The target was a SWIM-type domain-containing protein from a Thermoprotei archaeon.

Target sequence: MEREACTTLSQISEDALRLALAKLRARFRGKSKAWLKRCAKRLKDVQRVDVDSWAVKGRPELGDRYPSYLVRVIDGRYRCSCHSPYRPYAAKRRRSVCSHVGSVVLYRLVKRLGGLGDA

Starting nanobody, numbered sequentially along the chain: QVQLVESGGGLVQTGDSLRLSCAASGRTFSLDIMGWFRQAPGKERELVAAIDTGTGIPYYADFAKGRFTISRDNAKNMLYLRMSSLKPEDTAVYYCAAIAWLDTLYPDDLKTYWGQGTQVTVSS

Backbone model:
């Protein structure tokens, strides 16, 4: 667990990270370069806590109000604890994807490029 | 369903060249990441090279730069790894992989597809 996660992240080349960032940008069209930079800065703060769940450490300098955020995959879709489950939206949800979710997606891309995934 | 089938492995000598092939079926992977990974006994699986299937831009591990070339044939749905100047340290099982979006719900998850692997053994 600890050894596997640390080793995988420390072994990722800058080229692999650049590929992962490019694919993140292409998938989440409409997100700014600043959003992408926040996702990259959060990469070290992502920790898998269950088969479909990740904790993301909060950072006040990135605008966070809480010390930790929970990101989950439910029915193939990401959910973050920073979003209210009671707020109505459909098409606008794509524009509201937070950098906590983005950081988890980036983390998983990077781990899979390292050959060691959470499966 | 999706299958990735590697071929082209074998026993070679130090300094030789070898080309690995990966036949993909069940999906085209035209907007995804494909790559080659390797695993030696007792070691973690590691990236050798990856390619953006949409742009053709390759990415290489440091040990592969200058010796290995990844390429893609879109018409044949094939992925290749040309390995030159092979060393005993390159001995491993080589895996073809595809890292693809689920393409159902936004923001959607990822799926990694793996081949069964092909053995490359480089003797002194």
């Amino acid at each position: 667990m600890e050894r596997e996660a640390c080793t995988t992240l420390s072994q990722i080349s800058e080229d692999a990270l650049r590929l992962a960032l490019a694919k993140l940008r292409a998938r989440f069209r409409g997100k700014s370069k600043a959003w992408l930079k926040r996702c990259a800065k959060r990469l070290k703060d992502v920790q898998r806590v269950d088969v479909d769940s990740w904790a993301v450490k909060g950072r006040p300098e990135l605008g966070d109000r809480y010390p930790s955020y929970l990101v989950r995959v439910i029915d193939g879709r990401y959910r973050c604890s920073c979003h209210s489950p009671y707020r109505p939206y459909a098409a606008k949800r794509r524009r509201s994807v937070c950098s906590h979710v983005g950081s988890v997606v980036l983390y998983r891309l990077v781990k899979r490029l390292g050959g060691l995934g959470d499966a | 369903q999706v299958q990735l089938v590697e071929s082209g492995g074998g026993l070679v000598q130090t300094g030789d060249s070898l080309r690995l092939s990966c036949a993909a079926s069940g999906r085209t992977f035209s907007l995804d990441i494909m790559g080659w990974f390797r695993q030696a006994p007792g070691k973690e699986r590691e990236l050798v090279a990856a390619i953006d299937t949409g742009t053709g831009i390759p990415y290489y591990a440091d040990f592969a730069k200058g010796r290995f070339t990844i390429s893609r044939d879109n018409a044949k749905n094939m992925l290749y790894l040309r390995m030159s100047s092979l060393k005993p340290e390159d001995t491993a099982v080589y895996y073809c992989a595809a890292i693809a979006w689920l393409d159902t719900l936004y923001p959607d998850d990822l799926k990694t597809y793996w081949g069964q692997g092909t053995q490359v053994t480089v003797s002194s």

Every structure and outcome here reflects a model's prediction of the interface, not a laboratory measurement.

The first step applied Y59Q+T112D to the starting nanobody, which served as the reference. Tyr59 in CDR2 lay against target Asp15, Arg18 and Leu19, while Thr112 in CDR3 grazed target Arg112. The pair was predicted to weaken binding and was dropped. The variant had no reliable placement on the target, so neither substitution could be singled out.

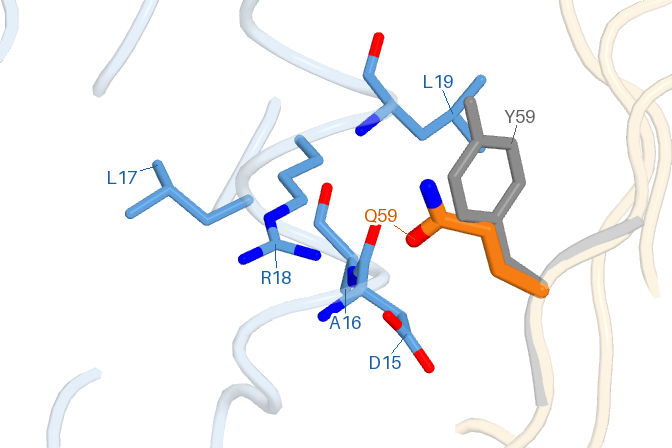
Y59Q overlaid on the earlier pose near target Asp15, Arg18 and Leu19, with the old side chain gray, the new one orange and target residues blue. Dashes in these pictures mark polar contacts in a single prediction; some don't hold up in repeat predictions, and the text doesn't count them.

Next came I33L+L110W. Ile33 in CDR1 touched target Leu19 and Lys23. Leu110 in CDR3 rested on target Leu109 and Arg112, hydrogen bonding to the latter through its backbone. This variant came out far behind in the prediction, and the reference stayed. Both positions remained hydrophobic, suggesting a problem of shape, but the pose was too uncertain to locate it.

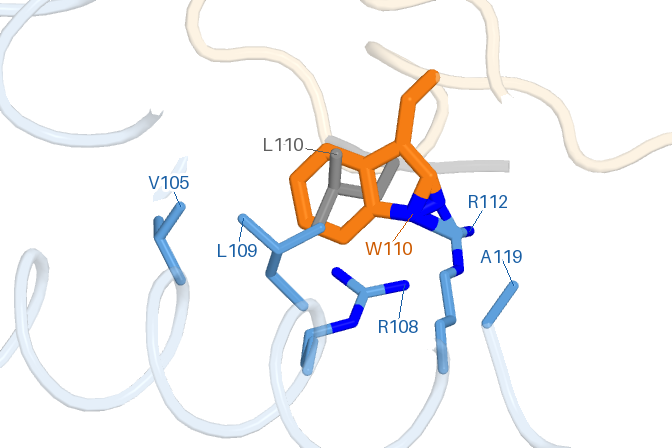
L110W beside target Val105, Arg108, Leu109 and Arg112.

D52N altered a CDR2 aspartate that formed a salt bridge with target Lys23. It was predicted to impair binding severely and was not kept. No dependable pose remained. Asparagine is nearly the same size as aspartate but neutral, so the negative charge was probably what mattered beside this lysine.

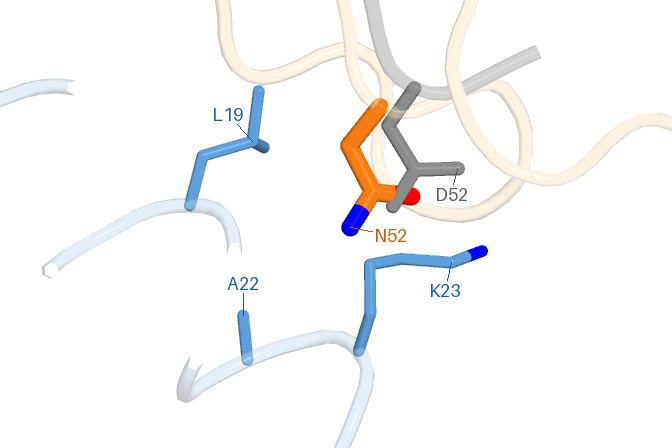
D52N near target Leu19, Ala22 and Lys23.

The following step combined I33D+I99L+D103Q+D108I. Ile33 contacted target Leu19 and Lys23, and Ile99 in CDR3 met target Arg112 and Leu113. Asp103 brushed target Arg27, with which Asp108 formed a salt bridge. The set was predicted to weaken binding greatly and was discarded. The complex was poorly defined; placing a charge against target Leu19 was one plausible cost among several.

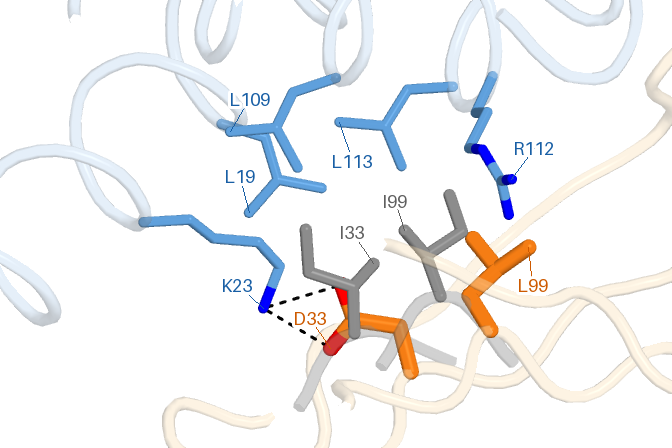
I33D and I99L with target Leu19, Lys23, Leu109, Arg112 and Leu113.

Y59K+L110E+K111L+T112Q replaced Tyr59, on the target helix bearing Leu19, and Leu110, against target Leu109 and Arg112. The other two residues, Lys111 and Thr112, only skimmed that arginine. The prediction put this variant far behind, leaving the reference unchanged. It found no settled pose. Glutamate may have suited the neighboring target leucine poorly, although its effect was not isolated.

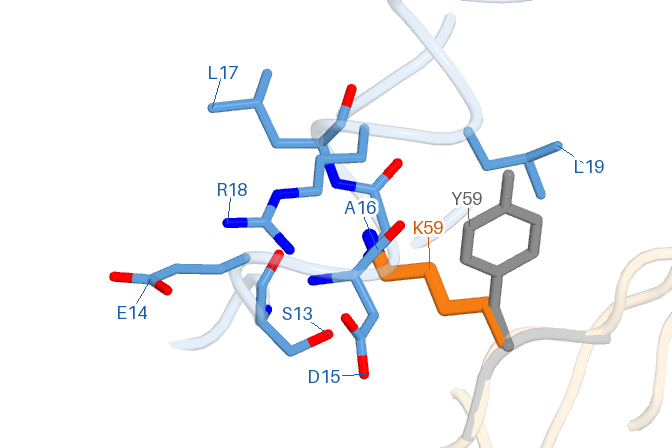
Y59K overlaid on the earlier pose alongside target Ser13 to Leu19.

D103G+L110W removed the aspartate at the edge of target Arg27 and enlarged the leucine beside target Leu109 and Arg112. It was predicted to strengthen binding greatly and became the reference. Gly103 made no lasting contact, but Trp110 spread across target Lys23, Val105, Arg108, Leu109 and Arg112. It kept the backbone hydrogen bond to Arg112 and added a bond to the backbone of target Val105.

The pose shifted as well. Binder Asp32 gained a salt bridge with target Arg27, and Ile33 and Ile99 reached target Leu113 and Leu109, respectively. Ile99 left target Arg112, and binder Tyr106 lost its contacts with target Arg77 and Val97. The broad indole ring probably filled the site better than leucine. However, L110W had fared badly alongside I33L, so its context mattered and it could not take sole credit.

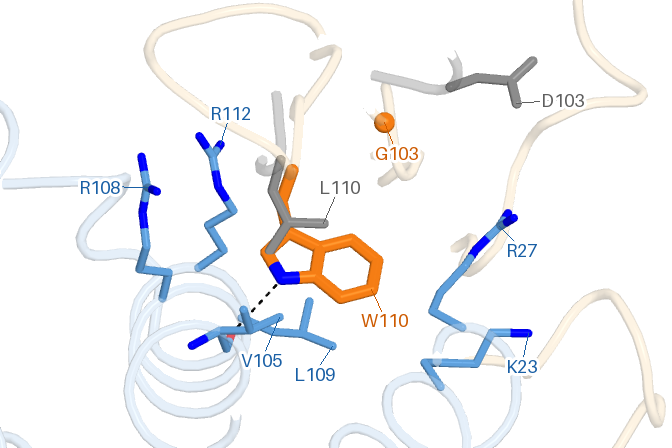
L110W and D103G with target Lys23, Arg27, Val105, Arg108, Leu109 and Arg112.

T112E changed a threonine that now hydrogen bonded to target Arg112. Predicted binding was sharply impaired, and threonine stayed. Although glutamate could in principle pair with arginine, the variant had no trustworthy pose. The site may have favored a short polar group over a longer, charged one.

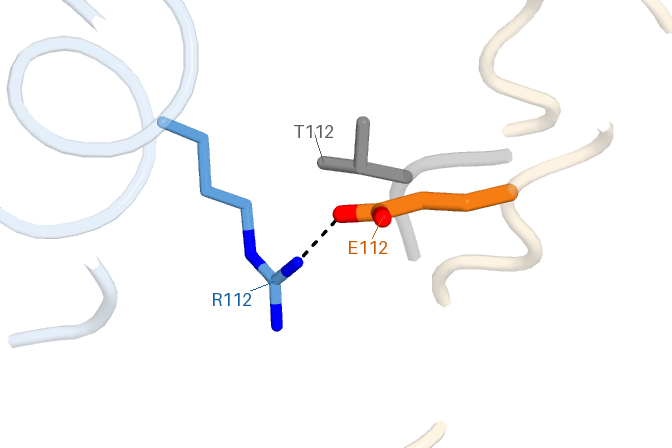
T112E beside target Arg112.

D32G+D52Y+T104I+D109A came next. Asp32 formed salt bridges with target Lys23 and Arg27, and Asp52 paired with the same lysine. Thr104 grazed target Gly76, while Asp109 hydrogen bonded to target Tyr78 and paired with target Arg108. The combination came out far behind in the prediction and was set aside. Its placement was unresolved, plausibly because so much negative charge had been removed opposite a basic surface.

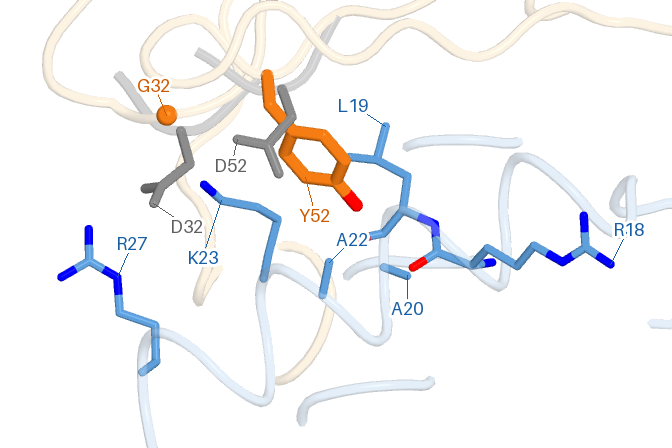
D52Y and D32G overlaid on the earlier pose near target Leu19, Lys23 and Arg27.

In Y106R+T112F, the outgoing tyrosine lightly touched target Gly76, and the threonine hydrogen bonded to target Arg112. This step was predicted to weaken binding, so the reference held. Arg106 made only glancing contact with target Arg108. Phe112 leaned on target Leu109 and Arg112 without the hydrogen bond, while Ile99 lost target Leu113 and Trp110 no longer packed against target Arg112. The added ring may have disturbed its neighbors, and another positive charge may have been unwelcome.

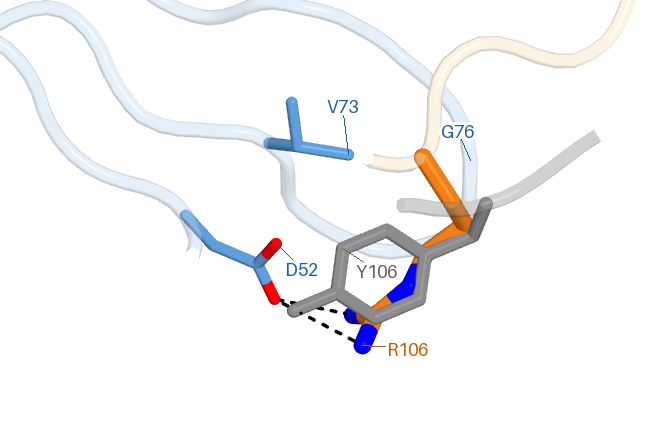
Y106R with target Asp52, Val73 and Gly76.

D52Q+D109S replaced the aspartates paired with target Lys23 and Arg108, respectively. The prediction showed a large impairment of binding, and both aspartates were retained. No convincing pose emerged. As with D52N, neutral polar groups apparently could not stand in for charge, though the separate cost at binder position 109 remained unknown.

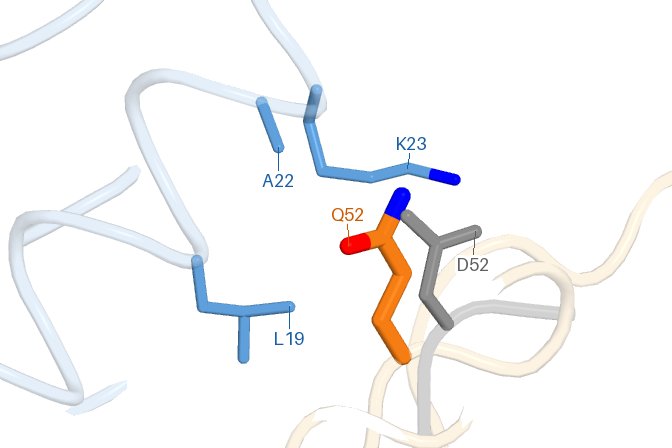
D52Q near target Leu19, Ala22 and Lys23.

Y59W+W101T exchanged the tyrosine on target Asp15, Arg18 and Leu19, along with a CDR3 tryptophan that covered target Arg27, Phe28 and Val105. It fell far behind in the prediction and was not adopted. The model could not place it with confidence. Threonine probably left much of that patch uncovered, but extra bulk at binder position 59 could also have contributed.

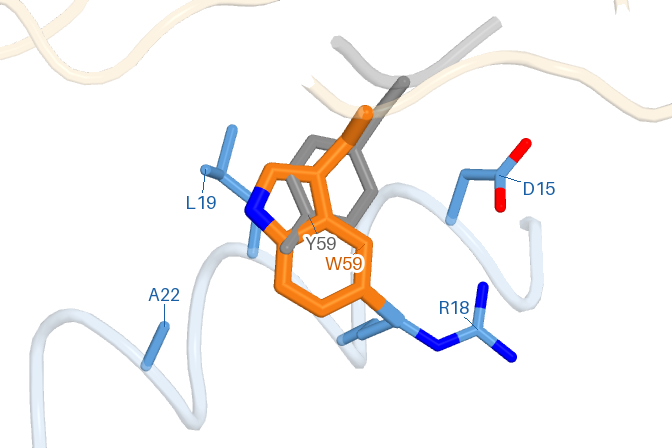
Y59W beside target Asp15, Arg18, Leu19 and Ala22.

D108P replaced an aspartate that now formed salt bridges with target Arg108 and Arg112 but also lay near the like charge of target Asp118. It was predicted to improve binding and became the reference. Pro108 itself only brushed target Phe28. Elsewhere, Trp110 gained target Leu24 and Arg27, and Ile99 regained target Arg112. Asp32 lost its salt bridge with target Lys23, Tyr59 left target Arg18, and Trp101 left target Val105. Proline may have stiffened CDR3 in a useful shape or relieved repulsion, outweighing the lost salt bridges.

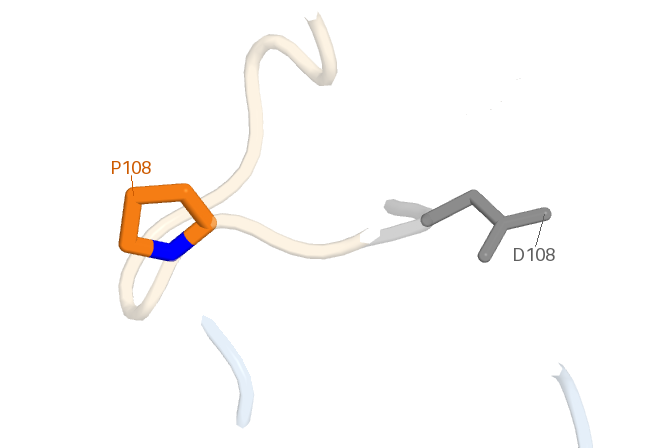
D108P with the old binder overlaid on the new pose, and no target residue near enough to be drawn.

Y106E changed a residue that now rested on target Arg77 and made backbone-to-backbone hydrogen bonds with target Gly76 and Tyr78. It came out behind in the prediction, so tyrosine stayed. Glu106 formed a salt bridge with target Arg77, but the backbone bonds disappeared. Trp110 traded target Leu24 and Arg27 for Val105 and Arg108, Trp101 regained target Val105, and Ile99 lost target Arg112. The new charge pair apparently did not compensate for the rearranged loop.

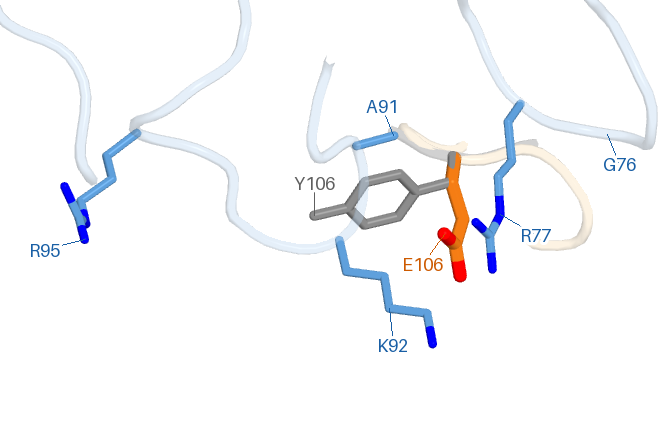
Y106E near target Gly76, Arg77 and Arg95.

The next step was G54S+Y59A+G103D+Y106E. Gly54 in CDR2 skimmed target Lys23, Tyr59 lay on target Asp15 and Leu19, Gly103 had no consistent partner, and Tyr106 held the backbone bonds to target Gly76 and Tyr78. Together these substitutions were predicted to strengthen binding, and all were carried into a new reference.

Ser54 hydrogen bonded to target Lys23, Ala59 kept contact with target Asp15, and the backbone of binder Tyr60 gained a hydrogen bond to target Ser13. The restored Asp103 had no stable contact. This time Glu106 preserved the backbone bonds, which suggested that loop geometry mattered more than the side chain. The smaller alanine may have let Tyr60 approach the target, but no individual contribution was established.

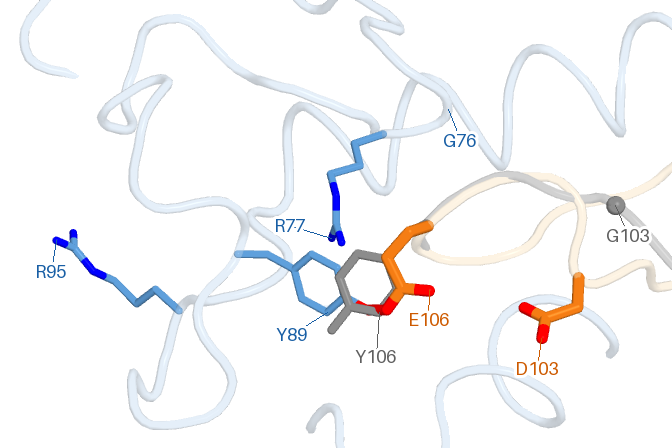
Y106E and G103D with target Gly76, Arg77, Tyr89 and Arg95.

A59Y+L105V+E106P+P107V reversed the alanine beside target Asp15 and altered a stretch of CDR3. There, Leu105 touched target Gly76 and Tyr78, Glu106 bonded to their backbone, and Pro107 nestled among target Phe28, Tyr78, Val97 and Val101. The variant was predicted to weaken binding greatly and was dropped. Tyr59 recovered target Leu19, but Tyr60 lost its bond to target Ser13. Val105 of the binder made no persistent contact, Pro106 merely rested on target Arg77, and Val107 retained only target Tyr78. Proline lacks a backbone NH, which probably helped break the pairing, while valine seemed to fit the hydrophobic site at binder position 107 poorly.

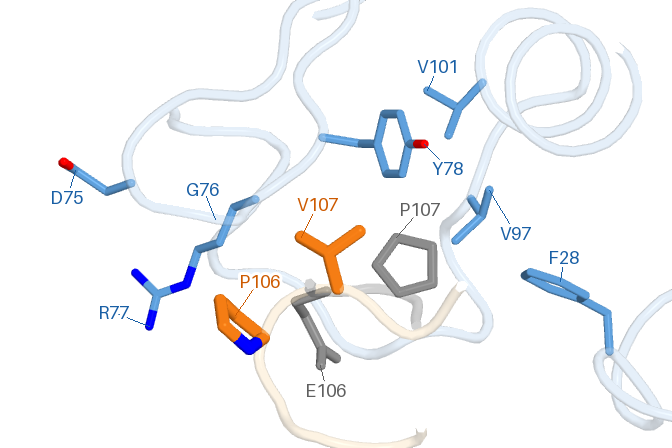
P107V and E106P with target Phe28, Gly76, Arg77, Tyr78, Val97 and Val101.

The best design overall carried G54S+Y59A+Y106E+D108P+L110W. It came out far ahead of the starting nanobody in the prediction, with a confidently modelled interface.

Final sequence: QVQLVESGGGLVQTGDSLRLSCAASGRTFSLDIMGWFRQAPGKERELVAAIDTSTGIPAYADFAKGRFTISRDNAKNMLYLRMSSLKPEDTAVYYCAAIAWLDTLEPPDWKTYWGQGTQVTVSS

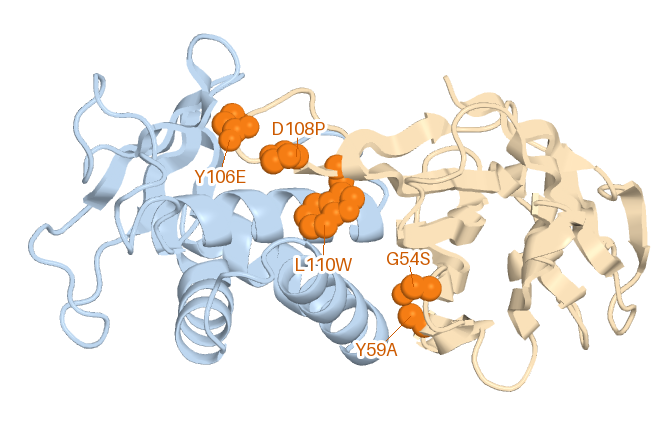
The final complex, with the target pale blue, the binder pale orange and side chains that differ from the start shown as orange spheres.

For this target, the predictions favored acidic and polar groups facing the basic side chains: binder Asp52 and Ser54 at target Lys23, Asp32 at target Arg27, Asp109 at target Arg108, and Thr112 at target Arg112. Of these, Asp52 and Thr112 had the most direct support, since each was replaced alone.

They also favored broad hydrophobic coverage. Binder Trp110 lay across target Leu24, Val105 and Leu109, with Ile33 and Ile99 against target Leu113, and Trp101 and Pro107 against target Phe28. CDR3 did best with proline at position 108 and with the backbone of residue 106 paired to target Gly76 and Tyr78. Alanine sufficed at binder position 59 in the final context.

The changes to avoid were neutralizing binder Asp52, putting glutamate at position 112 and, less certainly, shrinking Trp101 or moving the proline from position 107 to 106. An extra salt bridge was not favored when it came at the expense of backbone pairing and the fit of the loop.